The target is a DUF3841 domain-containing protein from Nocardia.

Target sequence: MCSVGGLLMLRGSGVARHLAKVGWVRLWTLQAPEVVATVRHSGVYRADWDLVVGNWRGAYADMVAEMGRRGIDCGGAPPVWCWPGRGWRRGAVRQSASMLLGDHEWAHGRWLLKLDVPAEVAMATSYAVWNDYLGYATGFQDQPERMDWSGRKTWEFDEIQVCIPELWREWVVRARPYPPDAETVARIEADPFLRDLYVPACVGRWGVTIRGRLGTGVRS

Starting minibinder sequence: MITLKLIKALKKSGDKKEKEIQKLFFIFMNDFAQQTLYLYSKGKLDKETFKRFAKDEFDRKFPDFEDRELFDELLDKYADNLFKNGF

Every structure here is a computed model, and every verdict on binding is a prediction drawn from the modeled interface, not a measurement.

Against the target, the first step, E20->M, makes for an essentially unchanged binder in prediction. E20, in the binder's second helix, lies against target W155 and close to the like charge of target E156. Methionine removes that charge but gives up the W155 contact and only grazes target F157. The relief and the loss may cancel, or both may be small. The starting design remains the incumbent.

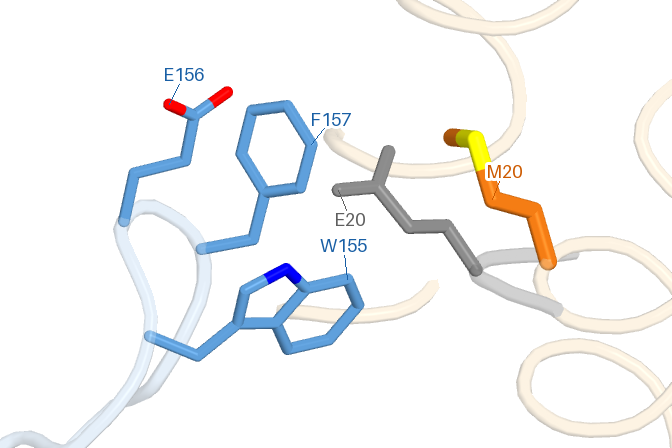
E20->M beside target W155, E156 and F157, with the old side chain in gray, the new one in orange and target residues in blue. Each close-up shows one of several predicted models, with close polar atoms joined by dashes; the description keeps to bonds found in a majority of the models.

Under D31->S and Y38->Q, the interface is predicted to become neither stronger nor weaker. Both substitutions are in the second helix. D31 hydrogen-bonds to target Y127, whereas serine merely brushes target L100. Y38 rests against target H104, and glutamine touches target L51 instead. Unless the two changes offset each other, neither original contact seems essential. The pair is not kept.

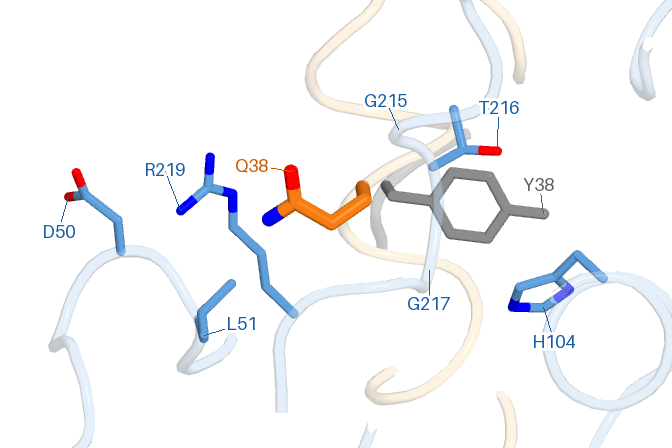
Y38->Q, with target residues including D50, L51 and H104.

The next step is L37->Y, and predicted binding improves. L37, late in the second helix, sits against target L51, V52 and V53. Tyrosine keeps this hydrophobic contact, extends it to target G54 and adds a hydrogen bond to target R57. The site appears to suit a side chain that covers a nonpolar patch and also carries a polar tip to the arginine beyond it. Elsewhere, binder E20 gains a hydrogen bond to target W155. The design with Y37 becomes the incumbent.

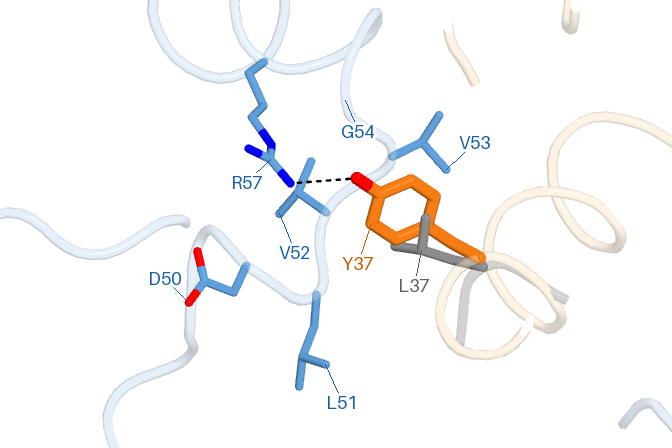
L37->Y, with target D50 through G54 and R57.

Against the target, F53->M with E57->Q makes for a binder expected to perform about as well as the incumbent. Both are in the third helix. F53 lies against target F193, L194 and L197, while methionine keeps L197 and reaches Y198. E57 is near the like charge of target D103, and glutamine neutralizes the position while making only faint contact with target G102 and D103. Removing a repulsion might compensate for losing an aromatic ring, but the paired change cannot show that. Neither substitution is carried forward.

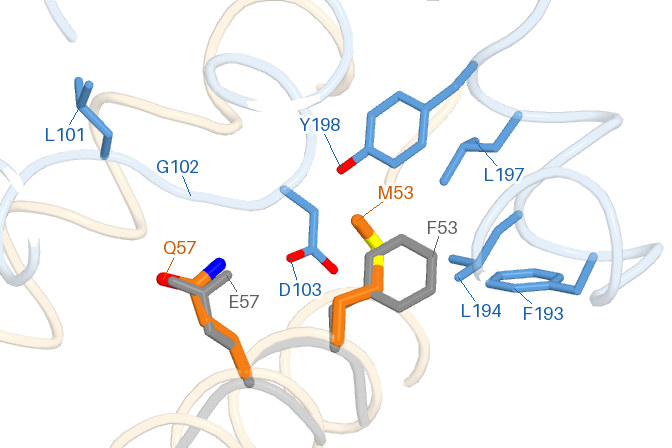
F53->M and E57->Q, with target G102, D103, F193, L194, L197 and Y198.

Under Q35->L and Y78->W, the modeled interface becomes much weaker. Q35, in the second helix, hydrogen-bonds to the backbone of target G102 and to target E105. Leucine touches target L100 and E105 but cannot make those bonds. In the fourth helix, tryptophan retains the contact Y78 has with target F140, though neighboring binder K77 loses its own. Leaving polar target groups without a partner is a plausible cause, but the bulkier ring at 78 could also contribute. The incumbent stays.

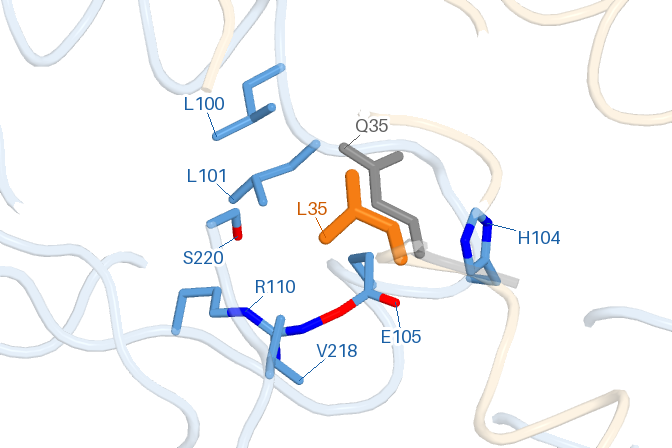
Q35->L, with target residues including L100, L101, H104 and E105.

With I2->L and R52->Y, binding is predicted to improve. I2, in the N-terminal loop, touches target L100. L2 instead makes a backbone hydrogen bond to target W83, and binder M1 gains contact with target C82 and Q161. Since the new bond comes from the backbone, leucine may act by letting the terminus settle differently.

In the third helix, R52 hardly reaches target F193. Tyrosine lies against that ring and hydrogen-bonds to target D191, again pairing a nonpolar surface with a polar tip. Binder F53 shifts from F193 to target H104, and binder D31 loses its bond to target Y127. Either substitution could account for the gain, and both join Y37 in the new incumbent.

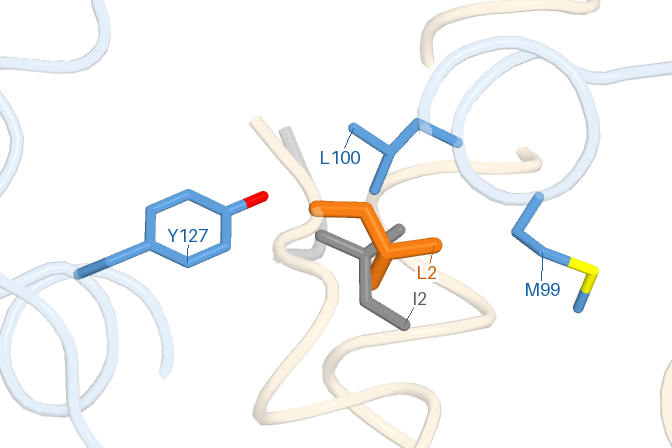
I2->L, with target M99, L100 and Y127.

Against the target, F87->M makes for a worse binder in prediction. F87, the C-terminal residue, sets its ring against target V53 and makes a backbone-to-backbone hydrogen bond with target G54. Methionine preserves the bond but loses the side-chain contact, which suggests that the ring contributes in its own right. Binder M1 also loses target C82 and Q161, so the cost may not be entirely local. F87 is retained.

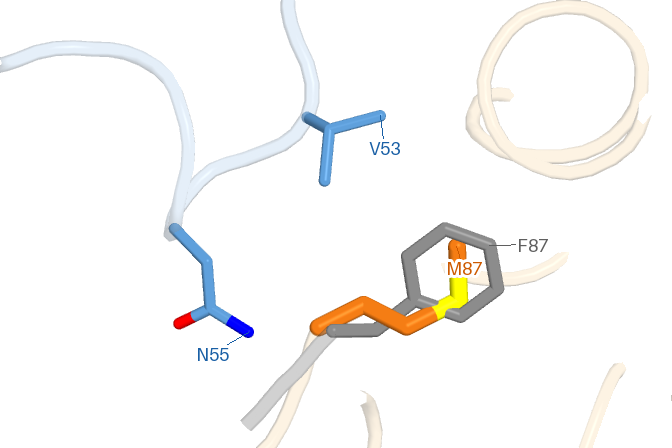
F87->M, with target V53 and N55.

Under T3->S, the interface is expected to become weaker. T3, in the N-terminal loop, rests against target E159, and serine makes no lasting contact with the target. Nearby, binder M1 loses target Q161, L2 loses its backbone bond to target W83, and L6 leaves target Y127. Threonine's extra methyl group and branched shape probably help hold this segment in place. The incumbent keeps T3.

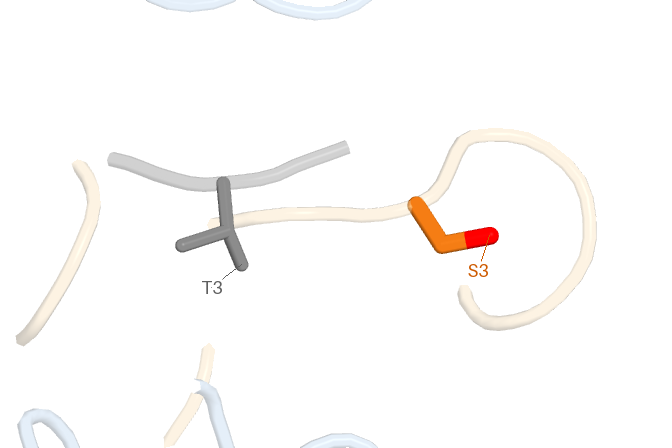
T3->S, with the old binder laid onto the new pose and no target residue close enough to draw.

For Y38->P together with F53->I, predicted binding holds. Y38 only skims target H104 in the incumbent, so little is lost when proline makes no persistent contact, although proline is usually awkward in a helix. Isoleucine at 53 keeps target L197 but gives up H104 and L194. New contacts may compensate: binder L39 meets target Y198, K44 bonds to the backbone of target L197, and T49 meets target F193. Binder Y52 loses its bond to target D191 with no evident net cost, so that bond may be dispensable. The pair is not adopted.

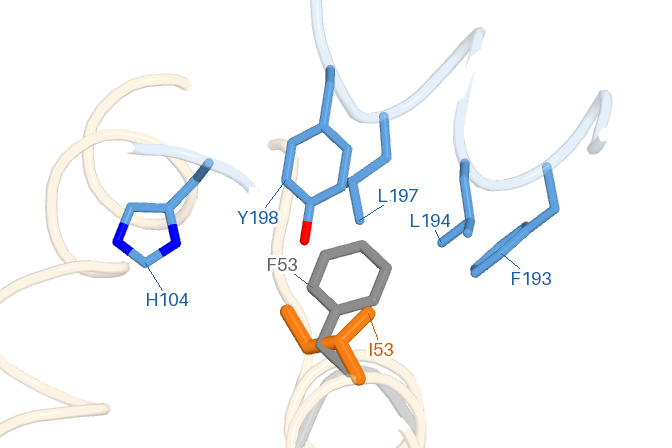
F53->I, with target H104, F193, L194, L197 and Y198.

Against the target, Q22->K makes for a binder modeled as essentially unchanged. Position 22 is in the second helix, but neither glutamine nor lysine engages the target there, and no other contact changes. The added charge apparently has no partner to act on. The incumbent stands.

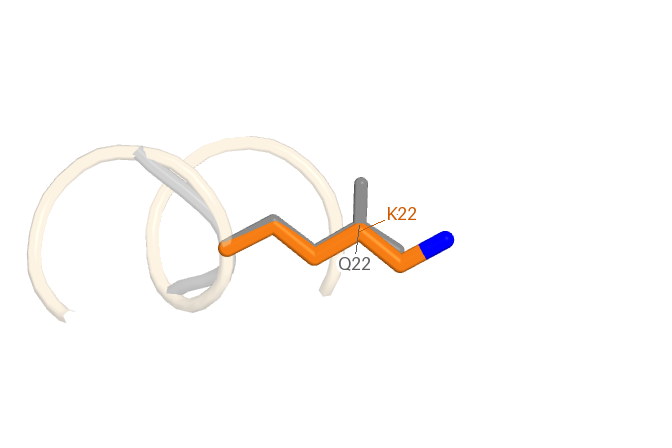
Q22->K, with no target residue close enough to draw.

Under Q35->E and N81->Q, the predicted interface becomes weaker. Glutamate at 35 loses the bond to the backbone of target G102 and brings a negative charge close to target E105, though its own backbone bonds to target H104. In the fourth helix, glutamine at 81 keeps the asparagine's hydrogen bond to the backbone of target T138 and its contact with F140, and adds G139. Charge repulsion is a reasonable suspect, but this step cannot separate the substitutions. Neither is kept.

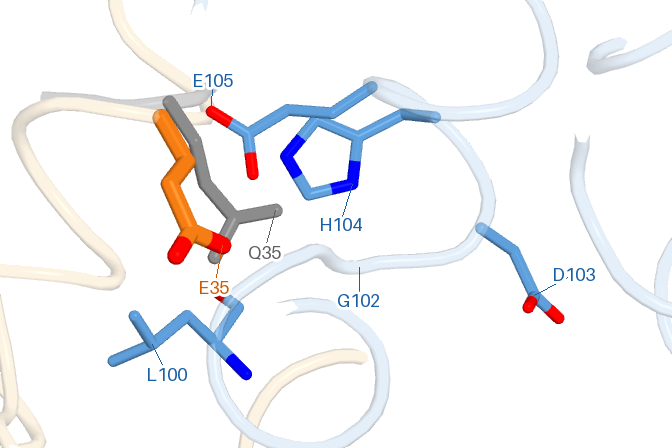
Q35->E, with target L100 and G102 through E105.

The next step takes N81->Q alone, and predicted binding worsens. Glutamine touches target T138, G139 and F140, this time without the hydrogen bond to T138, and binder M1 loses target W81, C82 and Q161. The preceding decline therefore need not come from E35. Both designs with Q81 fare worse whether or not the bond survives, so its loss is at most a partial explanation. The shorter asparagine may simply fit this target loop better, and it stays.

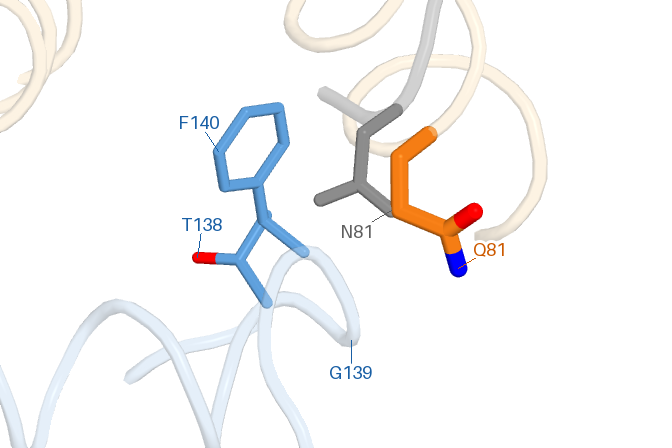
N81->Q, with target T138, G139 and F140.

Against the target, Y37->G makes for a far worse binder in prediction. Without a side chain, position 37 loses both its contact with target L51 through G54 and its hydrogen bond to target R57. Glycine may also loosen the second helix. More distant bonds disappear too, from binder L2 to target W83 and from binder Y52 to target D191, suggesting that Y37 helps set the overall pose. The incumbent is unchanged.

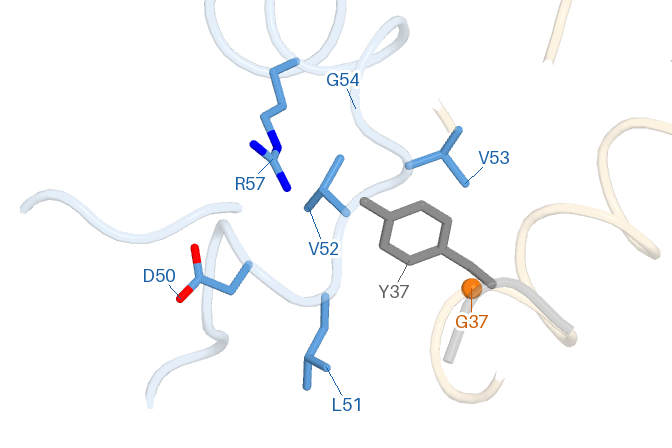
Y37->G, with target D50 through G54 and R57.

Under E20->Y and L82->T, the interface is computed to become weaker. Tyrosine at 20 lies against target W155 and removes the like charge near target E156, but forfeits the glutamate's hydrogen bond to W155. In the fourth helix, L82 makes a backbone hydrogen bond to target N55, which threonine only grazes. Binder M1 also loses target W81, C82 and W83. The decline cannot be assigned to either substitution, although here, as with methionine earlier, removing the charge at 20 brings no visible benefit. Both are dropped.

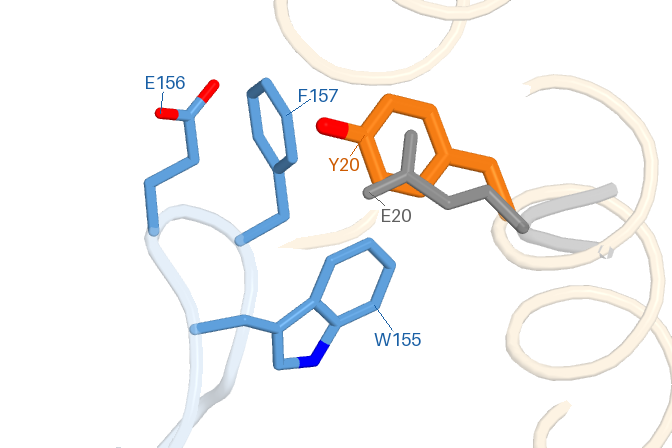
E20->Y, with target W155, E156 and F157.

With Y37->M, predicted binding worsens. Methionine covers target L51, V52 and V53, much as the original leucine does, but misses G54 and cannot bond to R57. The binder's L2 and Y52 again lose their hydrogen bonds. The decline is smaller than with glycine, consistent with hydrophobic coverage supplying part of the benefit and tyrosine's ring and hydroxyl supplying the rest. Y37 stays.

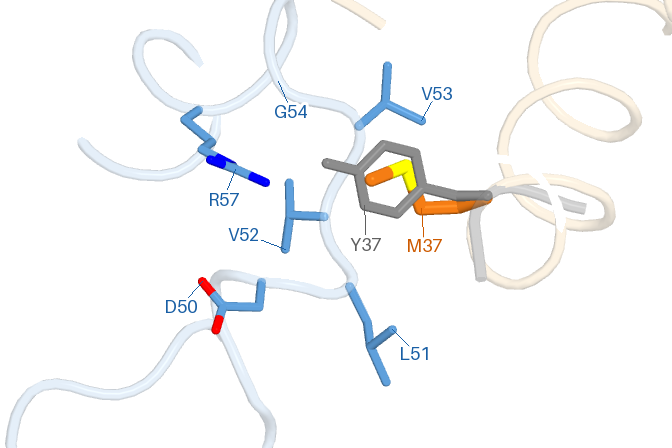
Y37->M, with target D50 through G54 and R57.

The best design overall carries I2->L, L37->Y and R52->Y. It is predicted to bind better than the starting design, and its interface is modeled with confidence.

Final sequence: MLTLKLIKALKKSGDKKEKEIQKLFFIFMNDFAQQTYYLYSKGKLDKETFKYFAKDEFDRKFPDFEDRELFDELLDKYADNLFKNGF

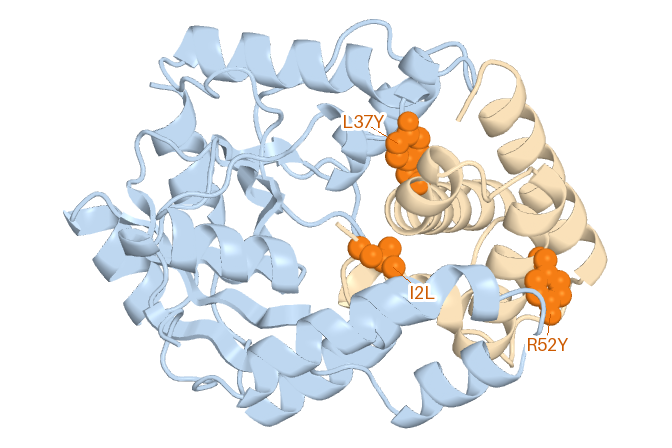
The whole final complex, with the target in pale blue, the binder in pale orange and the side chains that differ from the start as orange spheres.

The predictions most clearly favor tyrosine at binder position 37, covering target L51 through G54 and bonding to R57. Leucine and methionine do less well, and glycine much less. Single substitutions also support phenylalanine at 87 against target V53, the short amide of asparagine at 81 beside target T138 and F140, and threonine at 3 against target E159. Leucine at 2 and tyrosine at 52 are favored as a pair, with the binder's N-terminus against target W81 through W83 and Y52 against target F193. The neutral, hydrogen-bonding glutamine at 35 is the prudent choice near target G102 and E105, though its replacements are tested only alongside other substitutions.

The final model also sets binder L6, A9 and L24 against target W155 or F157, F26 against target F140, and N30 and Q34 against target W56. Salt bridges join binder K23 to target D132 and binder R60 to target D103. None of these binder positions is varied, so their importance is untested.

There appears to be latitude at binder position 22 and, in the combinations tried, at 31, 38, 53 and 57, with 53 tested only with other hydrophobic residues. Removing like charges at 20 or 57 yields no predicted gain in these designs. The predictions argue against trimming the side chains at 3 and 37, lengthening the one at 81, replacing the ring at 87 with methionine, or combining leucine at 35 with tryptophan at 78.